The site on this SCP2 domain-containing protein from an Acidimicrobiales bacterium poses a problem of mixed chemistry. It is largely helical, and its methionine, valine and isoleucine side chains lie close to charged and hydroxyl-bearing ones, so a binder has to cover a greasy surface without stranding the polar groups around it. All structures and binding outcomes here are predictions, and none has been measured.

Target sequence: MTFDADWLNAAMVNSADRQPTGLHGSAALLKGKVPLLTVRTEDGRIVGESTGTPECDFPFTQGQIDAFMAGELKLAVAYMRGDLKATGSTAAIIAVIEALDSLSALKPDGL

Starting binder: SLKLIKKILELILELFGDKLSKEDIEEGIKIPEENPDNEDEFIQFFGKRLPDEYLEPMEKLFKKIAKVFAEEEKEKQN

Backbone model:
């Protein structure tokens, strides 16, 4: 699984009923320098792609993508340790990480 | 912003103050003195210095930092 349109649709469905977090942001999700997708978050809910220039960039490694999709990586920890090379607005970085990590924590299938 | 940095430092010291040397704390607080808008570098300075066994507390710290940013967003809108 990767950051593609099918993933985005699932993420939108899975985050739709979250309690509002007060965090909003937009990000480019990349594999290295190759753009995969953009996301926009509102109150911790993934609501679609960015409507403008994303506020931050997440240049993931393939290993980070694989670990995240498997529920084996918390992006918050990778960010705090400097392993995730995010750039741009700190507020947006935190908002998007919070929203993405909530998907891993709330997987209904328990995979 | 210096207000966010102060709140984040309080959280870091509350959760990890006994795990950080005085020298590390003194070096970390120099980061916002040079650039108060570089919250990422400030946060990651301390995250890099914590051993791997502190992953759960590190995730807890991130969630508290996120609440600080959410509260700041509310204050700007009110």
């Amino acid at each position: 699984m990767t950051f593609d349109a099918d993933w985005l649709n699932a993420a939108m469905v899975n985050s739709a009923d979250r309690q509002p977090t007060g965090l909003h942001g937009s990000a480019a999700l990349l594999k290295g320098k190759v753009p995969l997708l953009t996301v926009r978050t509102e109150d911790g809910r993934i609501v679609g792609e960015s409507t403008g220039t994303p506020e931050c960039d997440f240049p993931f490694t393939q290993g980070q993508i694989d670990a995240f999709m498997a529920g084996e990586l918390k992006l918050a920890v990778a960010y705090m340790r400097g392993d995730l090379k995010a750039t741009g607005s700190t507020a947006a970085i935190i908002a998007v990480i919070e929203a993405l990590d909530s998907l891993s924590a709330l997987k209904p299938d328990g995979l | 912003s210096l207000k966010l940095i102060k709140k984040i430092l309080e959280l870091i010291l509350e959760l990890f103050g006994d795990k950080l040397s005085k020298e590390d704390i003194e070096e970390g607080i120099k980061i916002p003195e040079e650039n108060p808008d570089n919250e990422d570098e400030f946060i990651q300075f301390f995250g890099k210095r914590l051993p791997d066994e502190y992953l759960e507390p590190m995730e807890k710290l991130f969630k508290k930092i996120a609440k600080v940013f959410a509260e700041e967003e509310k204050e700007k809108q009110n």

The 78-residue binder meets the target mainly through its third and fourth helices and the loop between them. Each candidate mutates the best binder so far, called the reference, and is compared with it.

The first candidate carries Q44M, G47F and D52E. In the third helix, Q44 hydrogen-bonds to the backbone of target Y79 and G47 grazes target M80 and R81, while D52 in the loop forms a salt bridge with that arginine. Computed binding goes down sharply, and the complex has no reliable arrangement. A phenyl ring may not fit where glycine sat so near the target, but there are no contacts to confirm this.

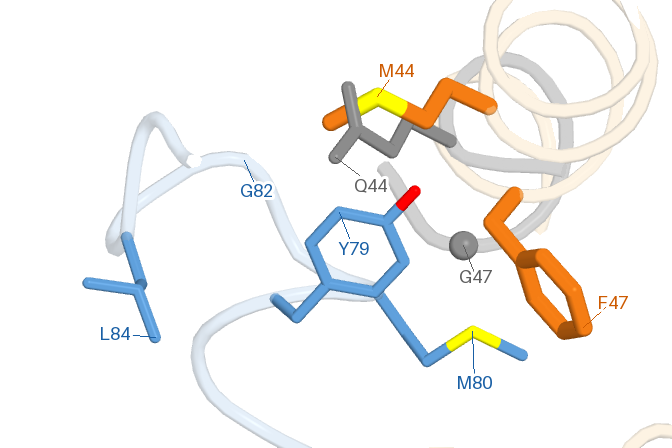
Q44M and G47F near target Y79, M80 and G82, with old side chains gray, new ones orange and target residues blue. Here and below, any dashes link polar atoms that lie close in one sampled model; the text counts only contacts that most of the models share.

Next come Q44I and M58F, the latter replacing a fourth-helix methionine that lies against target M80 and R81. The result is a large drop in computed binding. F58 adds target V77 to those contacts, but I44 cannot hydrogen-bond through its side chain, and binder D40 loses its bonds to target Y79 and T90. The rigid ring may be changing how the binder sits.

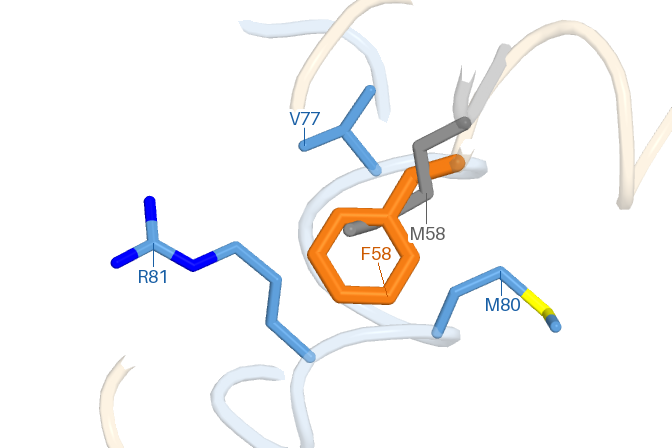
M58F beside target V77, M80 and R81.

L55D and E73L both alter the fourth helix, where L55 brushes target V77 and R81 and E73 skims target G22. Computed binding goes up, and this becomes the reference. D55 rests against V77 and forms a salt bridge with R81, which also gains a hydrogen bond to the backbone of binder P51. L73 remains marginal, so the likelier cause is the new carboxylate holding the arginine against the loop.

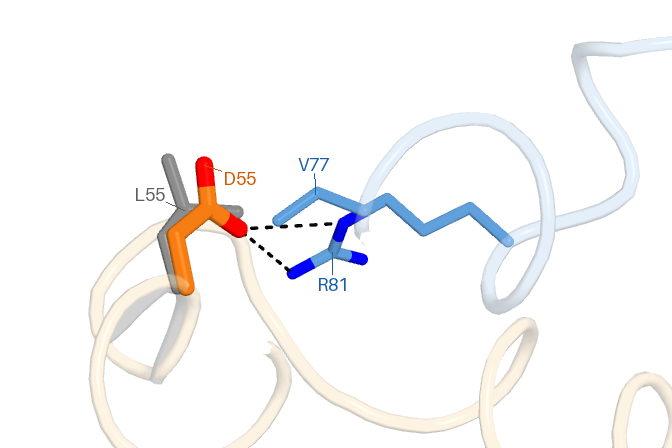
L55D with target V77 and R81.

The following candidate combines K48R, E56K and P57E. K48, in the third helix, only grazes target M80, R81 and G82, and the other two have no lasting target contact. Again computed binding goes up, and all three mutations join the reference. R48 lies against R81, plausibly because flat guanidinium groups can stack despite their like charge. K56 and E57 stay off the interface, though removing a proline could steady the fourth helix, so the credit cannot be assigned.

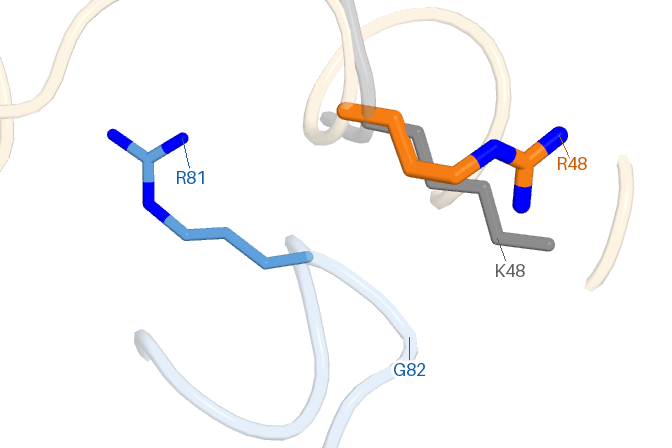
K48R near target R81 and G82.

E39P and Q77A change a third-helix glutamate that skims target T90 and a glutamine far along the fourth helix with no target partner. Computed binding holds level, so the reference stays. P39 settles against T90 and binder N38 hydrogen-bonds to it, but these additions at the rim seem to count for little.

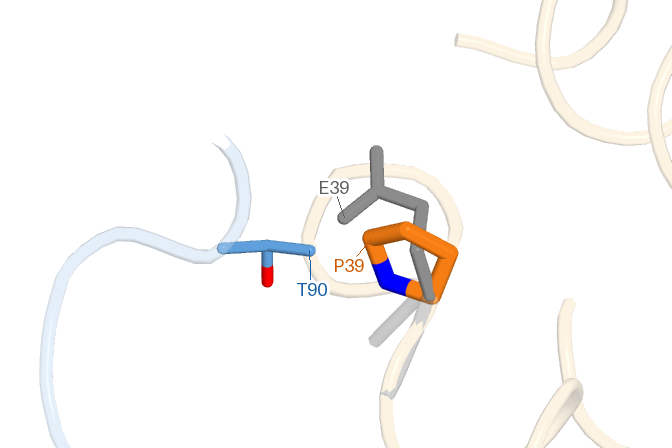
E39P next to target T90.

E59T and F62M reach the middle of the fourth helix. E59 lies along target K74 and V77, and F62 sits among target A76, Y79, M80, I94, I97 and E98. Here computed binding goes down. T59 hardly reaches its neighbors, M62 gives up I97 and E98, and binder D40 loses its hydrogen bonds. Methionine probably fills this hollow less completely than a broad ring does.

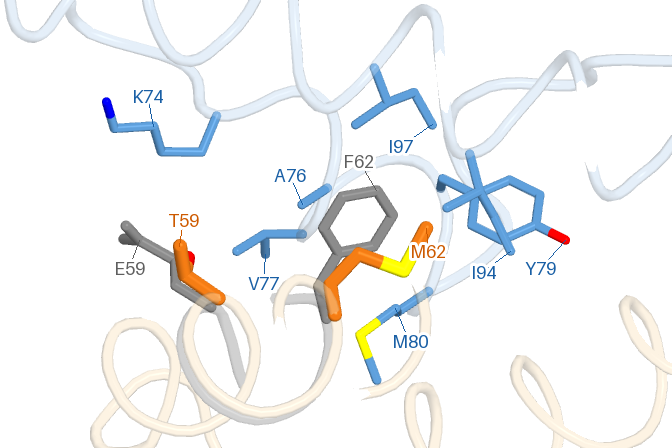
F62M and E59T among target K74, A76, V77, Y79, M80, I94 and I97.

With D55V and F69S, the residues replaced are the aspartate paired with target R81 and a fourth-helix phenylalanine covering target T90, A91 and I94. Computed binding goes down a long way. V55 keeps V77 but cannot form the salt bridge, and S69 retains only I94. Lost charge pairing and lost hydrophobic cover could each account for the fall.

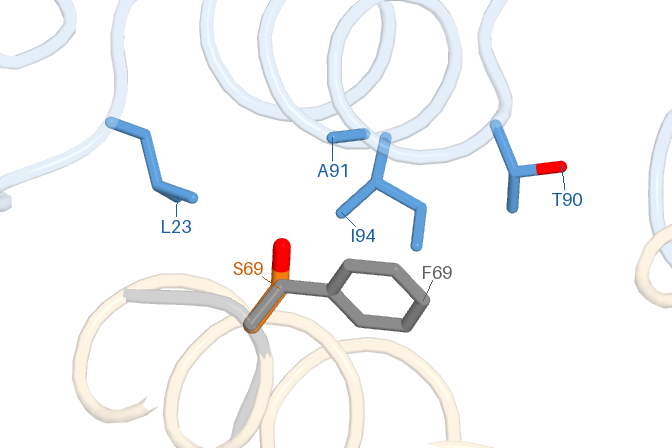
F69S near target T90, A91 and I94.

I43L, F62Y and L73V are conservative substitutions, at a third-helix contact with target M80, at the ring in the hollow, and at a glancing contact with target G22 and H24. Computed binding falls steeply. L43 and V73 touch what their predecessors did. Y62 hydrogen-bonds to the backbone of target I94 but loses Y79, and binder D40 loses its hydrogen bonds. The hydroxyl may shift the ring within a mostly nonpolar space.

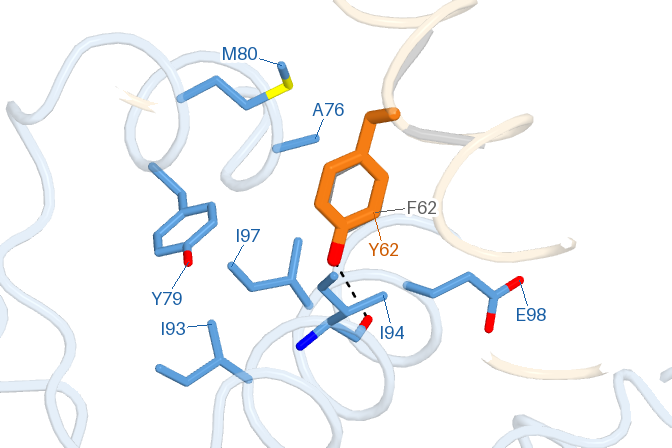
F62Y among target A76, Y79, M80, I94, I97 and E98.

L20F changes a loop residue off the interface, and D52K reverses the charge of a salt-bridge partner of target R81. Computed binding is essentially unchanged, and neither is kept. F20 makes no steady contact and K52 only brushes the arginine. The bridge from position 52 appears dispensable, perhaps because binder D55 still supplies one.

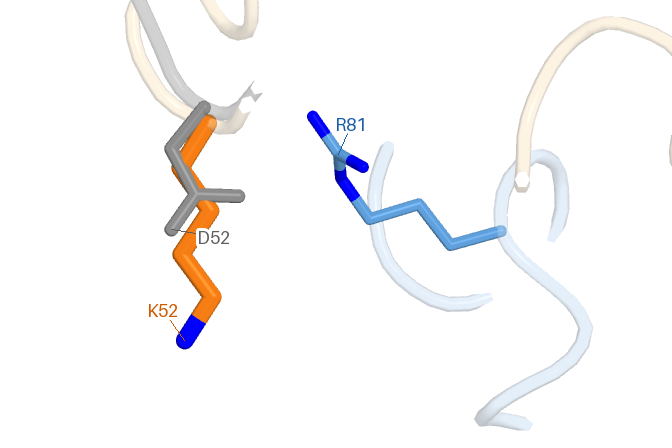
D52K beside target R81.

Another candidate brings together R49H, M58F and L61I. R49 has no steady target partner, while M58 and L61 both lean on target M80, and M58 also on R81. Computed binding goes down heavily. H49 stays clear, I61 keeps M80 and F58 again adds V77, but R81 loses its contact with binder R48 and its hydrogen bonds to the backbone of binder L50 and P51. Both candidates with F58 have fared badly, suggesting that the ring disturbs this region, although it is never tested alone.

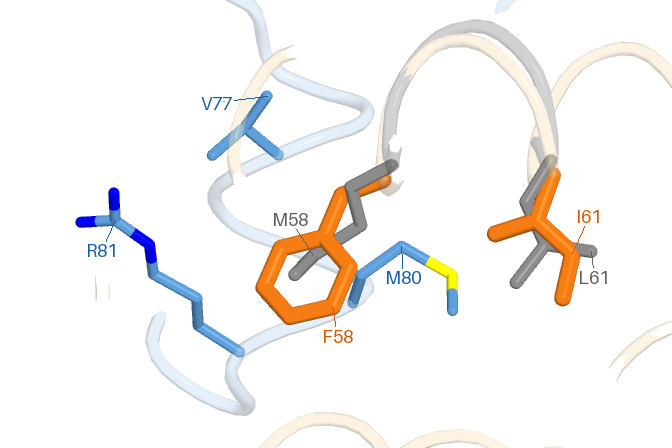
M58F and L61I against target V77, M80 and R81.

E39Q, L50D and E59Q alter the light contact with target T90, a loop residue whose backbone bonds to target R81, and the glutamate along target K74 and V77. A large loss of computed binding follows. Q39 lies against T90 and Q59 keeps both neighbors. D50, however, loses the backbone bond, and binder R48 and M58 come away from R81. An acid near an arginine sounds attractive, but the leucine may be needed to hold the loop in shape.

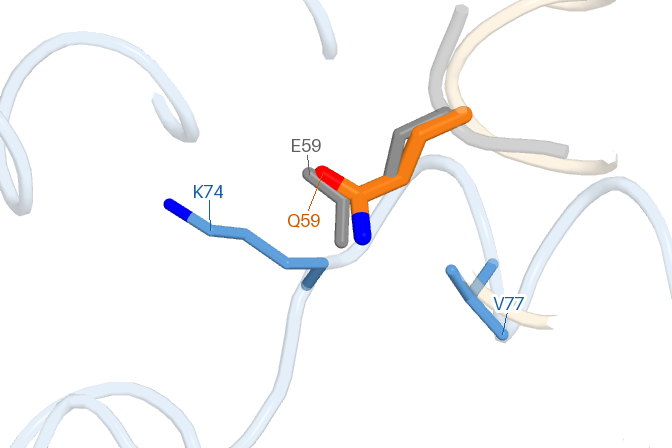
E59Q alongside target K74 and V77.

D40L, L61K and F62L replace the third-helix aspartate that hydrogen-bonds to target Y79 and T90, the leucine on target M80, and the ring in the hollow. Computed binding goes down drastically, with no dependable placement of the binder. Putting a charge beside M80 while shrinking the neighboring hydrophobic side chain is a plausible cause, though no contacts are available to judge by.

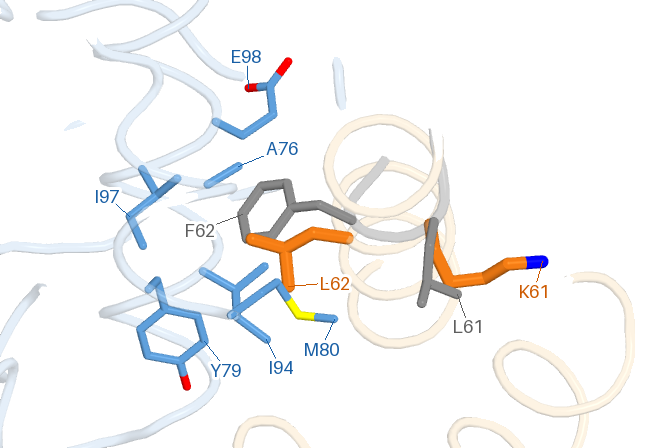
F62L and L61K near target A76, Y79, M80, I94 and I97.

L50F and E59D return to the loop residue bonded to target R81 and the glutamate on target K74 and V77. Computed binding scarcely moves, and the reference stands. F50 preserves the backbone bond, consistent with the loop needing a hydrophobic residue there. D59 comes near the like charge of target D101, and binder M58 loses R81, with no evident net cost.

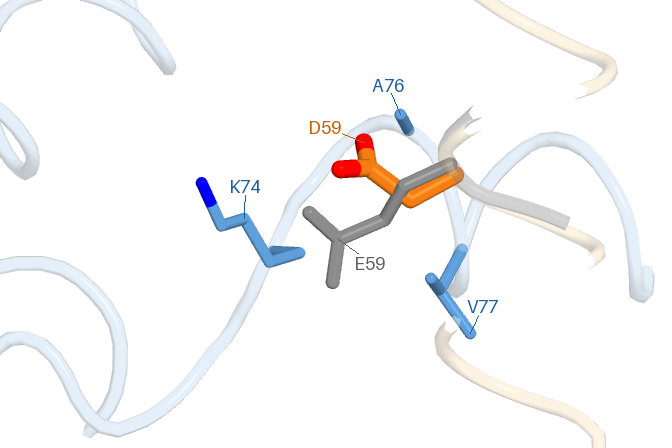
D59, from the mutation E59D, near target K74, A76 and V77.

I5Y, E39K and L73E involve a first-helix residue away from the target and the faint contacts with target T90 and with G22 and H24. There is no real change in computed binding, and the mutations are dropped. Y5 stays off the interface, K39 rests on T90, and E73 is as peripheral as the leucine. Since this restores the original glutamate, it supports L55D as the source of the earlier gain.

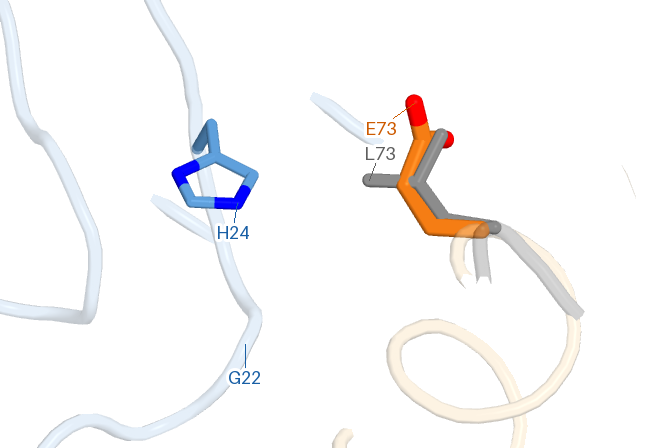
L73E near target G22 and H24.

Then come D40I, Q44P and A66M. D40 and Q44 both hydrogen-bond to target Y79, D40 also to T90, and A66 in the fourth helix grazes target L23 and I94. Computed binding goes down markedly. I40 and P44 make backbone hydrogen bonds with target T90 and G82 respectively, and M66 reaches L23, I94 and E98. Yet binder I43 leaves M80 and binder R48 leaves R81, as might happen if proline distorts the third helix.

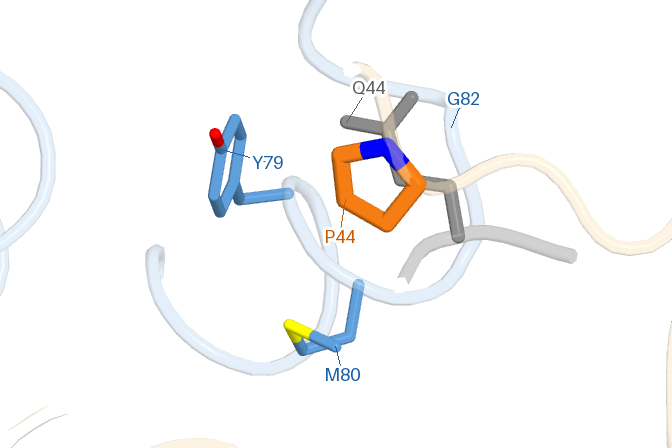
Q44P with target Y79, M80 and G82.

Q44D and L61Y change the glutamine spanning target Y79, M80 and G82 and the leucine on M80. This pair sends computed binding far down. D44 makes only glancing contacts, binder D40 loses its bond to Y79, and Y61 still meets M80. A short, charged side chain may be costly to enclose at position 44, or tyrosine may be too bulky at 61.

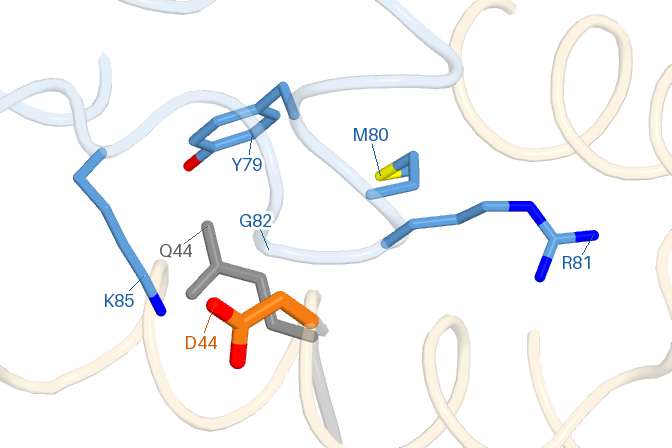
Q44D near target Y79, M80, R81 and G82.

I43M, D55F and A70T act on the isoleucine against target M80, the aspartate bridging to target R81, and a fourth-helix alanine against target G22 and L23. Computed binding drops substantially. M43 adds target Y79, but T70 loses L23. F55 keeps V77 without the salt bridge, and the bond from binder P51 to R81 disappears. This fits a need for the carboxylate, though threonine may also crowd the target loop.

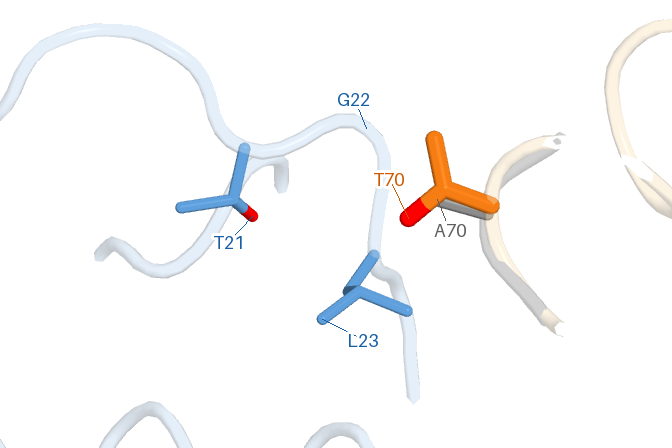
A70T against target T21, G22 and L23.

D40M, Q44I and E59A remove the side chains that hydrogen-bond to target Y79 and T90, along with the glutamate on target K74 and V77. Computed binding stays about where it was, so the reference is retained. M40 lies on T90, I44 on Y79, and binder M58 gains V77, which A59 only brushes. Nonpolar contact can apparently stand in for those hydrogen bonds. The tolerance of I44 here also points toward M58F in their earlier pairing.

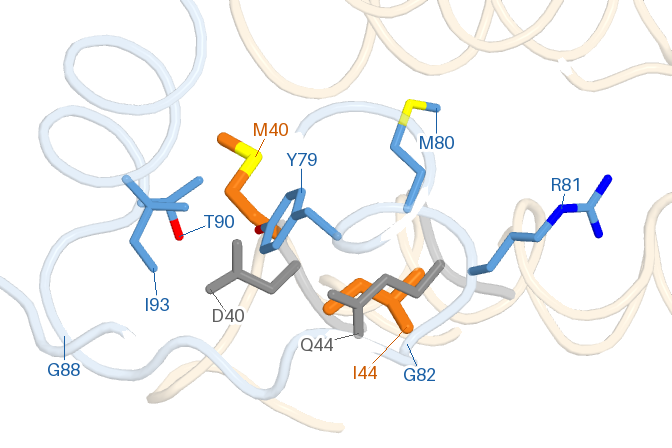
Q44I and D40M near target Y79, M80, G82 and T90.

D55E and L73K lengthen the acid paired with target R81 and replace the leucine that skims target G22 and H24. Computed binding goes down. E55 still touches V77 but forms no salt bridge, and K73 only grazes H24. The extra methylene probably misplaces the carboxylate, although an effect of the lysine cannot be excluded.

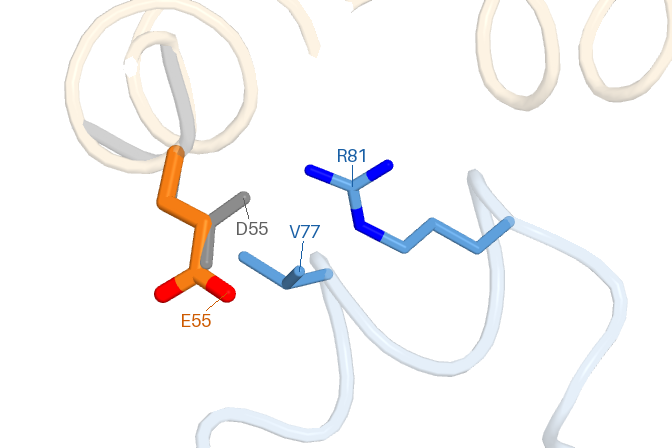
D55E with target V77 and R81.

The best design is therefore the fourth candidate, carrying K48R, L55D, E56K, P57E and E73L. Its computed binding is far above that of the starting binder, and its interface is predicted with confidence.

Final binder: SLKLIKKILELILELFGDKLSKEDIEEGIKIPEENPDNEDEFIQFFGRRLPDEYDKEMEKLFKKIAKVFAEELKEKQN

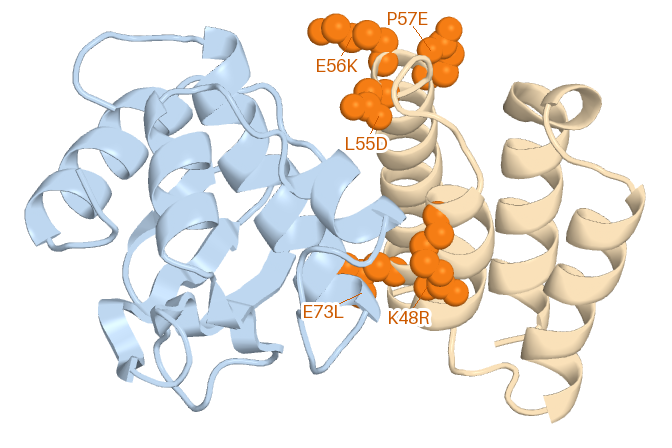
The final complex, with the target pale blue, the binder pale orange and the side chains that differ from the start as orange spheres.

The predictions favor a binder that surrounds target R81 and covers the hydrophobic surface beside it. Around the arginine, that means aspartate at binder position 55, a loop whose backbone at 50 and 51 accepts hydrogen bonds, leucine or phenylalanine at 50, and possibly arginine at 48. On the hydrophobic surface, they favor phenylalanine at 62 in the hollow and at 69 over target T90, A91 and I94, with I43, M58 and L61 around target M80 and a small residue at 70. Positions 40 and 44 can meet target T90 and Y79 with either the original polar pair or methionine and isoleucine, while 39, 52, 59 and 73 show some latitude.

Most mutations are tested in groups, so the cautions are inferences. The predictions argue against a longer or uncharged residue at 55, an acid at 50, proline or aspartate at 44, a ring at 58, charge or extra bulk at 61, and shrinking either phenylalanine or adding a hydroxyl to F62.